Client: My target is a polyhydroxyalkanoic acid system protein from Planctomycetota.

Target sequence: MPSLTVAVPHALGRQEATGRLKEQFDHVKGRFGNEVSDLVQQWDGDLLSFGFKTFGIRIQGTVASGESEVKVTAELPYAAMLFRGAIEKQVRGELEKILA

Starting binder: NKVKKKIKKIKKKFKKKVEKLIKKIEKKIEEEEKENGEGGEDSLARLFLTIIMIVAAAEQVWDEFMKAIRKVLKEEEGEEEEEEQ

This is the structural model for those sequences.
């Protein structure tokens, strides 16, 4: 399965970045129960491993908080990779909002 | 050269179909947000919605797109005409 990687710089430090991401994922759990199934998140320190199913397709990836950047890796089907640029832009934009 | 142009047209049709499906999904999500009273910004939720919309729309038309590409490649082995509509 092809993968997409986006790195977003920040000035928060590792602990604050992880804290904000944890808050955001807590909000997601209750909101998307109807659009996705089997939403899984697993934190190992500052590394999140996530996975979910939508429209019969499994999406999974990681979010790693570093001292000065957050790096997201997502595994996407080949059809979605045709829109890789748009997905990267959206990932970067939304993470920039979180990490501002 | 002719093969590139045919593939470009097929890719354009695929993108248009995907964009239409994304707009339908986007409208449905906006209606659900109004019903739930969520009108504010939730950056991670918007990210998941965007990924879900693109993946769903692209996968719905992927098989049709690949069939069209394979047909063009077979036709160029035996003939050299026509653009699809």
């Amino acid at each position: 399965m092809p993968s997409l990687t986006v790195a977003v710089p920040h000035a928060l430090g590792r602990q604050e970045a992880t804290g904000r991401l944890k808050e955001q994922f807590d909000h997601v759990k209750g909101r998307f129960g109807n659009e996705v199934s089997d939403l899984v998140q697993q934190w190992d320190g500052d590394l999140l491993s996530f996975g979910f199913k939508t429209f019969g397709i499994r999406i999974q990836g990681t979010v790693a908080s570093g001292e000065s950047e957050v790096k997201v890796t997502a595994e996407l089907p080949y059809a979605a990779m045709l829109f890789r640029g748009a997905i990267e832009k959206q990932v970067r934009g939304e993470l920039e909002k979180i990490l501002a | 050269n002719k093969v590139k142009k045919k593939i470009k047209k097929i890719k354009k049709k695929f993108k248009k179909k995907v964009e239409k499906l994304i707009k339908k999904i986007e409208k449905k999500i906006e209606e659900e947000e109004k019903e739930n009273g969520e009108g504010g910004e939730d950056s991670l939720a918007r990210l998941f919605l965007t990924i879900i919309m693109i993946v769903a729309a692209a996968e719905q038309v992927w098989d049709e797109f690949m069939k069209a590409i394979r047909k063009v490649l077979k036709e160029e082995e035996g003939e050299e005409e026509e653009e699809e509509q």

Consultant: The structures and changes in binding I describe are all predictions, not measurements.

Client: The first design changes the binder's leucine 44 to glutamine and glutamate 59 to tryptophan, both in helix 2. The starting binder, our parent, has no reliable pose, so their contacts are unknown. Is affinity expected to increase?

Consultant: No; a decrease is expected. The pose stays uncertain, leaving no contacts to explain why.

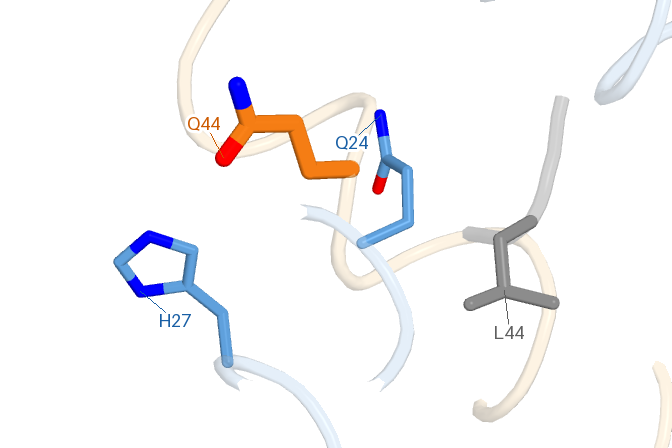
Leucine 44 to glutamine near target Gln24 and His27, with the old binder overlaid on the new pose, the old side chain gray, the new orange and target residues blue. Dashes in these pictures mark polar contacts in a single prediction; only those that persist from model to model count as bonds in the text.

Client: If valine 18 to glutamine, in helix 1, and leucine 44 to threonine were the only differences from the parent, would binding remain the same?

Consultant: No, it is predicted to decrease. Both trade a hydrophobic side chain for a polar one, but without a dependable pose the cause is open.

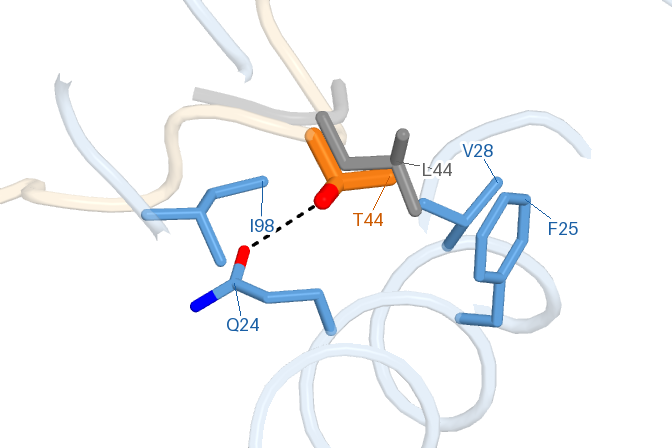
Leucine 44 to threonine, with target Gln24, Phe25, Val28 and Ile98.

Client: Should I expect arginine 46 to alanine and isoleucine 54 to glutamate, both in helix 2, to boost binding?

Consultant: No, expect a decline. Neither version docks convincingly, so I cannot tie it to a contact.

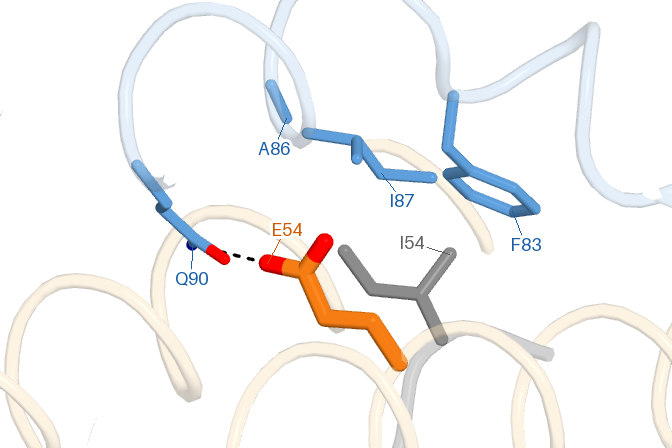
Isoleucine 54 to glutamate, with target Phe83, Ala86, Ile87 and Gln90.

Client: If the binder carried valine 18 to tyrosine, serine 43 to tryptophan and alanine 58 to tryptophan, would binding get stronger?

Consultant: No, it is predicted to weaken instead. The added aromatic bulk yields no settled pose, and the parent stays.

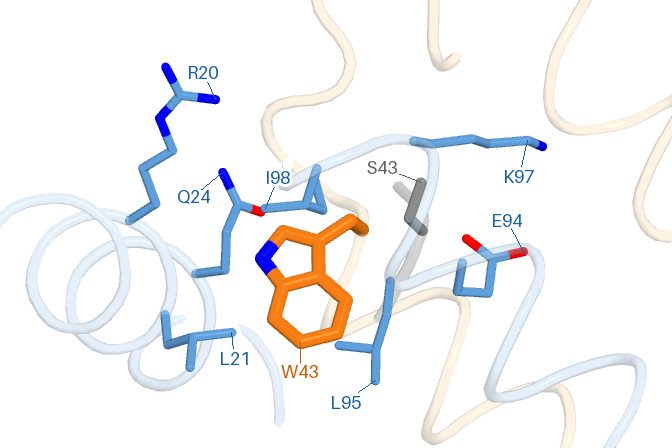
Serine 43 to tryptophan, with target Leu21, Gln24, Glu94 and Ile98.

Client: Are glutamate 59 to leucine and phenylalanine 65 to methionine, both in helix 2, expected to increase affinity?

Consultant: Yes, a large increase is expected, and this becomes the parent. A credible pose appears, with Leu59 against target Ile57 and Met65 making no consistent target contact. Removing a charge beside a hydrophobic residue may help, though the substitutions' effects cannot be separated.

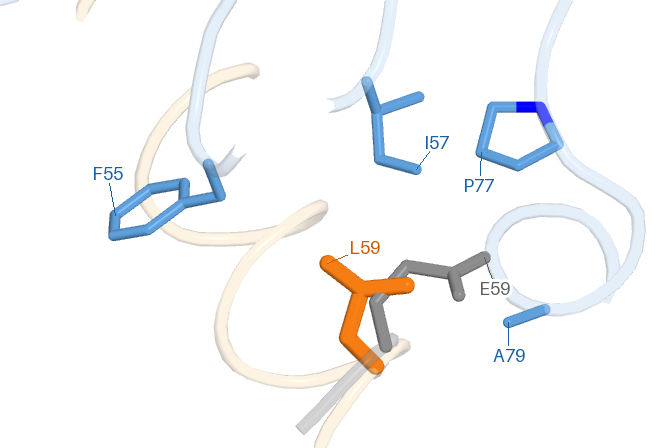
Glutamate 59 to leucine, with target Phe55, Ile57, Pro77 and Ala79.

Client: In this parent, Val18 touches target Leu82 and Phe83, Arg46 forms a salt bridge with target Glu94, and Ala57 meets target Phe83. With valine 18 to glutamine, arginine 46 to asparagine and alanine 57 to glycine, would binding remain the same?

Consultant: No, it would drop sharply in the predictions, and the pose becomes unreliable. Poorer hydrophobic packing, the lost charge pair and glycine's tendency to loosen helices could all contribute.

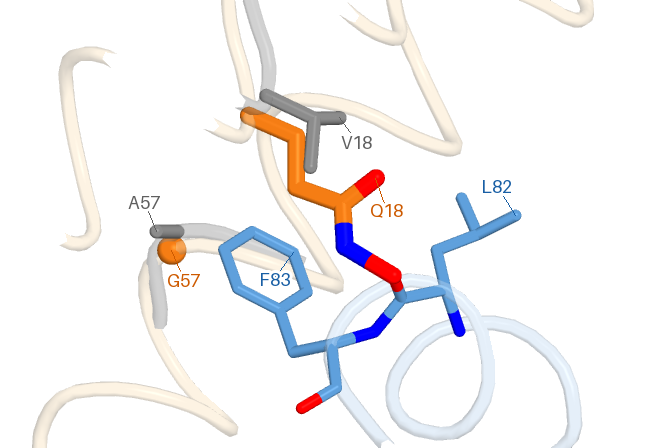
Valine 18 to glutamine and alanine 57 to glycine, with target Leu82 and Phe83.

Client: Leu47 rests against target Gln90, Val91 and Glu94, and Leu59 against target Ile57. Should I expect a boost from leucine 47 to threonine and leucine 59 to tyrosine?

Consultant: No, expect a steep decline. Thr47 hydrogen-bonds to Glu94 but leaves Gln90 and Val91, while Tyr59 keeps Ile57 and adds target Pro77. The binder's Glu26 also loses its salt bridge to target Lys89. The new hydrogen bond may be poor compensation for these losses.

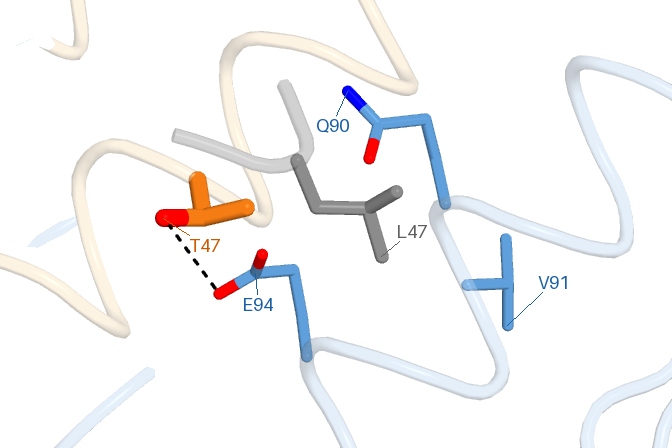
Leucine 47 to threonine, with target Gln90, Val91 and Glu94.

Client: Back to Val18, on target Leu82 and Phe83. If the binder carried only valine 18 to alanine, would binding get stronger?

Consultant: No, it is predicted to weaken greatly. Ala18 keeps Phe83 but no longer reaches Leu82, and the binder's Leu21 loses Phe83. Valine's extra methyl groups probably help seat helix 1 on this hydrophobic patch.

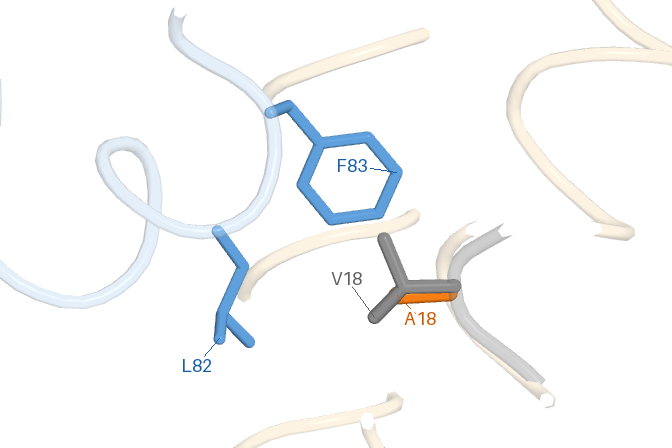
Valine 18 to alanine, with target Leu82 and Phe83.

Client: Ala56 lies against target Phe55, and Ala58 against target Ala79 and Phe83. Are alanine 56 to phenylalanine and alanine 58 to isoleucine expected to increase affinity?

Consultant: No; a large decrease is expected, with no trustworthy pose. Alanine lets a helix approach closely, and at least one of these sites may lack room for more.

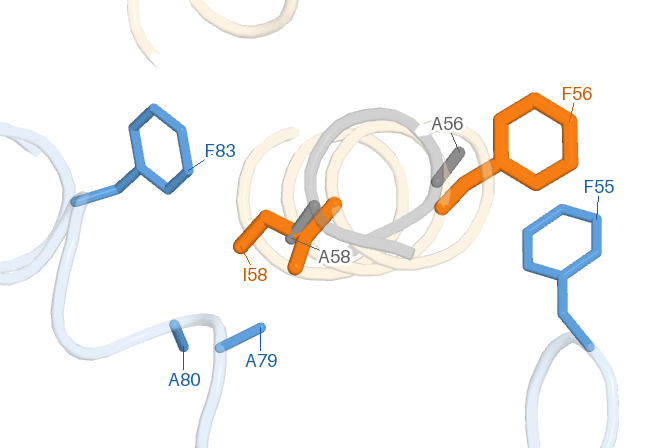
Alanine 56 to phenylalanine and alanine 58 to isoleucine, with target Phe55, Ala79, Ala80 and Phe83.

Client: Glu26, in helix 1, pairs with target Lys89. Phe48, in helix 2, sits among target Phe25, Val28, Phe32, Leu39 and Phe52. With glutamate 26 to asparagine and phenylalanine 48 to leucine, would binding remain the same?

Consultant: No, a large fall is predicted, and the placement turns uncertain. Leucine may underfill the aromatic pocket, but the salt bridge goes too, so either could be responsible.

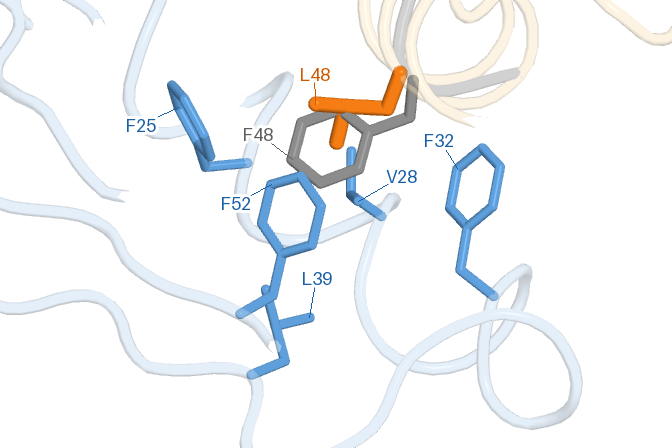
Phenylalanine 48 to leucine, with target Phe25, Val28, Phe32, Leu39 and Phe52.

Client: Should I expect a boost from phenylalanine 48 to methionine, in that same pocket, with leucine 59 to methionine, beside target Ile57?

Consultant: No, expect essentially no change, so the parent stays. Met48 keeps target Val28, Phe32 and Phe52, giving up Phe25 and Leu39 but gaining Val36. Met59 still touches Ile57. Long, flexible methionine probably adapts to both hydrophobic sites.

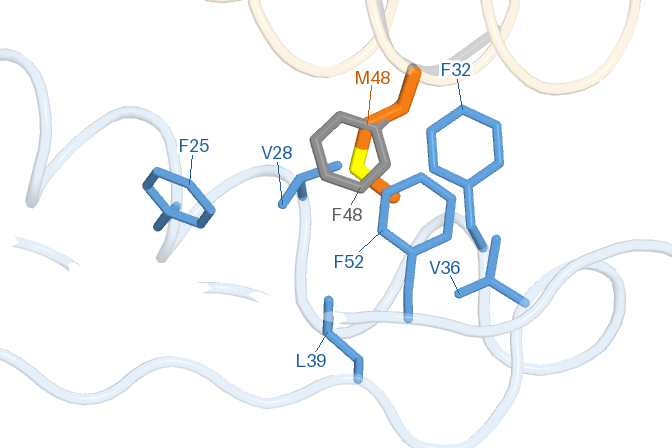
Phenylalanine 48 to methionine, with target Phe25, Val28, Phe32, Val36, Leu39 and Phe52.

Client: Ala45 touches target Arg31 and Phe32; Leu47, target Gln90, Val91 and Glu94; and Ile54, target Phe83 and Ile87. With alanine 45 to leucine, leucine 47 to isoleucine and isoleucine 54 to phenylalanine, would binding get stronger?

Consultant: Yes, it is predicted to strengthen, and all three carry into the new parent. On the target, Leu45 adds Val28, Ile47 exchanges Gln90 for Leu95, and Phe54 adds Ala86. Fuller hydrophobic packing plausibly outweighs the loss of salt bridges from the binder's Glu26 and Glu32, though no substitution can be credited alone.

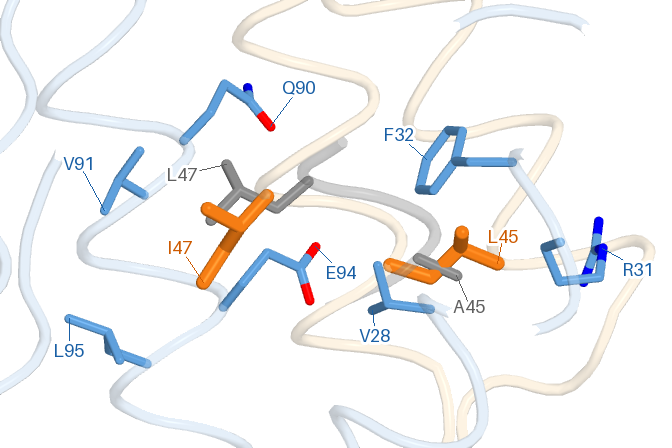
Alanine 45 to leucine and leucine 47 to isoleucine, with target Val28, Arg31, Phe32, Val91, Glu94 and Leu95.

Client: Glu41, in the loop, only grazes target Gln24 and His27. Ile51 brushes target Phe52, Ile59 and Leu76, and Val61 skims target Leu82. Are glutamate 41 to leucine, isoleucine 51 to tyrosine and valine 61 to asparagine expected to increase affinity?

Consultant: No; a large decrease is expected, and the pose is no longer dependable. Such light contacts do not explain it. Tyrosine might crowd the interface, or the binder's fold might suffer.

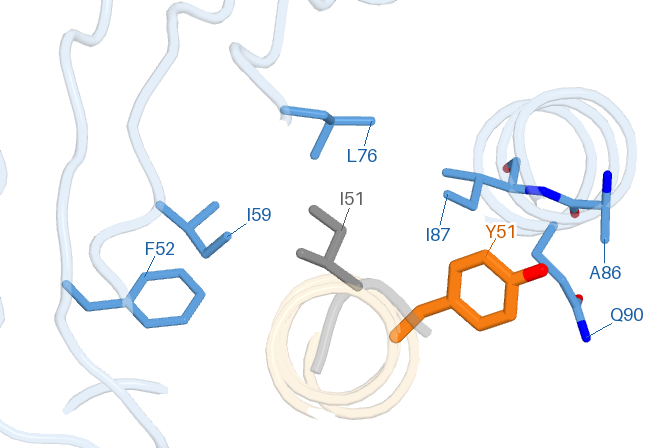
Isoleucine 51 to tyrosine, with target Phe52, Ile59, Leu76 and Ile87.

Client: Leu44 nestles against target Gln24, Phe25 and Val28, with a backbone hydrogen bond to Gln24. If leucine 44 to histidine were the only difference, would binding remain the same?

Consultant: No, predicted binding would decrease greatly, leaving no reliable pose. A polar ring probably suits this largely hydrophobic site badly, consistent with the earlier designs carrying glutamine or threonine here.

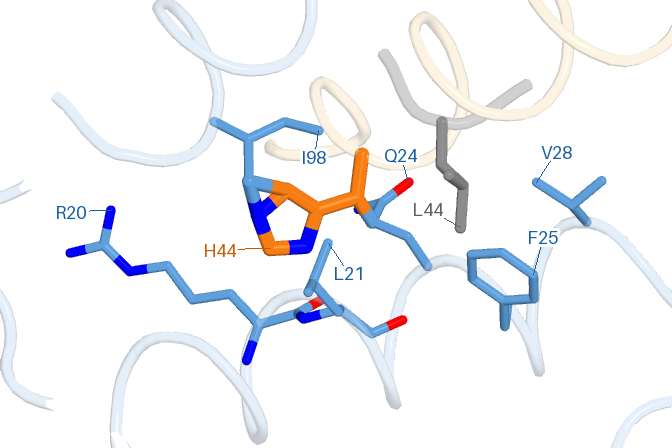
Leucine 44 to histidine, with target Leu21, Gln24, Phe25, Val28 and Ile98.

Client: Leu45 contacts target Val28, Arg31 and Phe32. Should I expect leucine 45 to valine to boost binding?

Consultant: Yes, a boost is likely, making this the parent. Val45 keeps those contacts and adds target His27, while the binder's Glu32 regains its salt bridge with Arg31. The shorter side chain may fit more snugly and leave room for that pairing.

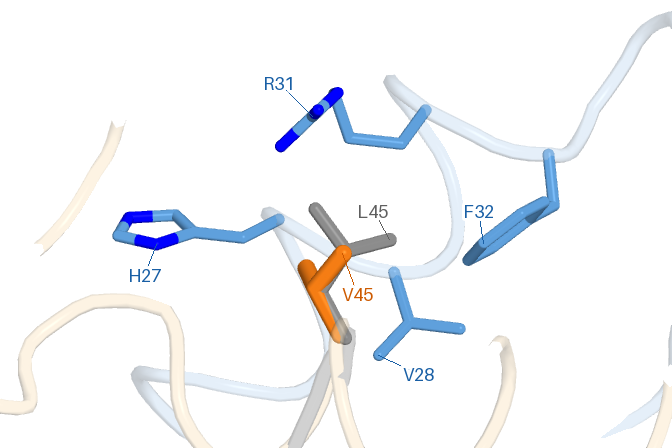
Leucine 45 to valine, with target His27, Val28, Arg31 and Phe32.

Client: Leu44 still meets target Gln24, Phe25 and Val28, and Val55 touches target Pro77. With leucine 44 to isoleucine and valine 55 to leucine, would binding get stronger?

Consultant: No, predicted binding would stay about the same, and the parent is kept. Ile44 adds target Ile98 and Leu55 adds target Phe55, but Ile44's backbone hydrogen bond and Glu32's salt bridge are missing. Gains and losses may cancel.

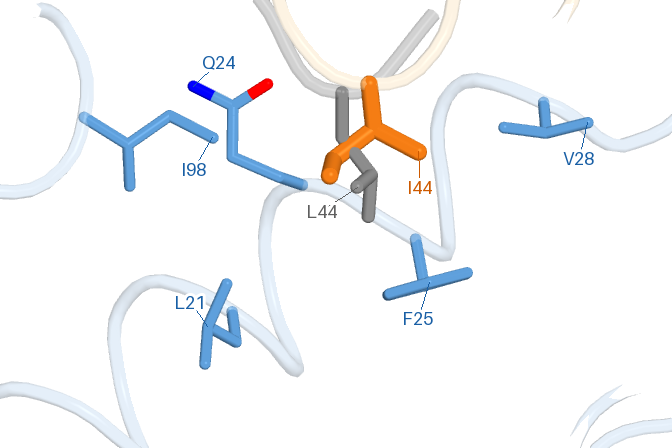
Leucine 44 to isoleucine, with target Leu21, Gln24, Phe25, Val28 and Ile98.

Client: Glu32 pairs with target Arg31, Ala57 touches target Phe83, and Leu59 now only brushes target Phe55, Ile57, Pro77 and Ala79. Are glutamate 32 to glutamine, alanine 57 to glycine and leucine 59 to histidine expected to increase affinity?

Consultant: No; a decrease is expected. His59 rests against Ile57, but Gln32 and Gly57 hardly reach their partners. Losing the charge pair and alanine's methyl group may both cost something.

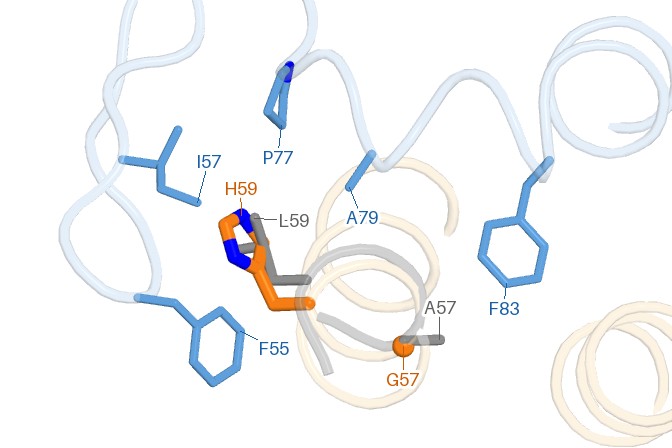
Leucine 59 to histidine and alanine 57 to glycine, with target Phe55, Ile57, Pro77, Ala79 and Phe83.

Client: If leucine 44 to isoleucine, at the site by target Gln24, Phe25 and Val28, were the only difference, would binding remain the same?

Consultant: Yes, it is predicted to remain about the same, so leucine stays. Ile44 keeps those contacts and the backbone hydrogen bond and adds target Ile98, while Glu32's salt bridge is again lost. The site seems to accept either hydrophobic shape.

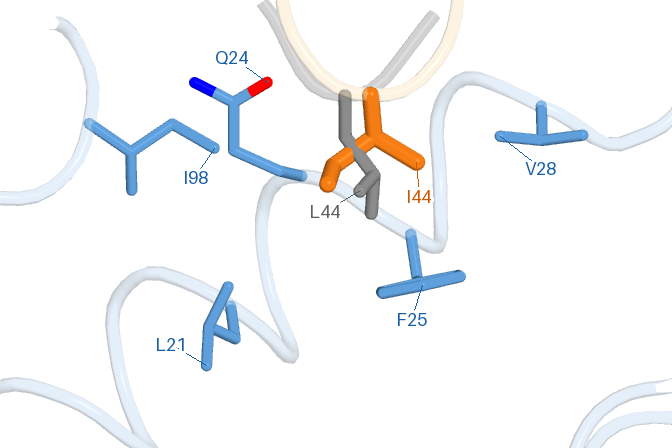
Leucine 44 to isoleucine on its own, with target Leu21, Gln24, Phe25, Val28 and Ile98.

Client: Which design is best overall?

Consultant: The one carrying Val45, Ile47, Phe54, Leu59 and Met65. It has a confidently modelled interface and is predicted to bind far better than the starting binder.

Final binder: NKVKKKIKKIKKKFKKKVEKLIKKIEKKIEEEEKENGEGGEDSLVRIFLTIIMFVAAALQVWDEMMKAIRKVLKEEEGEEEEEEQ

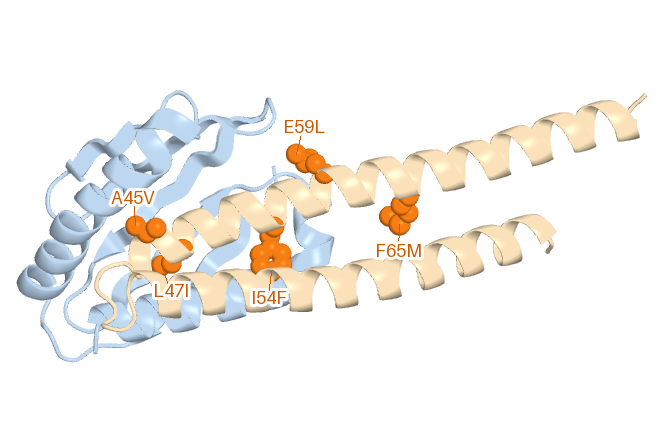
The whole final complex, target pale blue and binder pale orange, with side chains that differ from the start as orange spheres.

Client: What does this target want from a binder?

Consultant: The predictions favor a hydrophobic face on helix 2, with side chains sized to each site. Against the target's Phe25, Val28 and Phe32 region, they favor leucine or isoleucine at binder position 44, valine over leucine at 45, and phenylalanine at 48, where methionine also seems tolerated. Ile47 meets target Val91 and Leu95, and Phe54 meets target Phe83, Ala86 and Ile87, though those two were only introduced together, alongside a change at 45. From helix 1, Val18 covers target Leu82 and Phe83. Leucine or methionine appears to suit 59.

Around this core, the binder's Glu32 pairs with target Arg31, Glu33 with target Lys97, and Arg46 with target Glu94, while the loop hydrogen-bonds to target Gln24 and His27.

The clearest things to avoid, each predicted to be very costly alone, are histidine at 44 and alanine at 18. Designs with combined substitutions also caution against polar residues at 47 or 54, glycine at 57, and bulky replacements for the alanines at 56 and 58.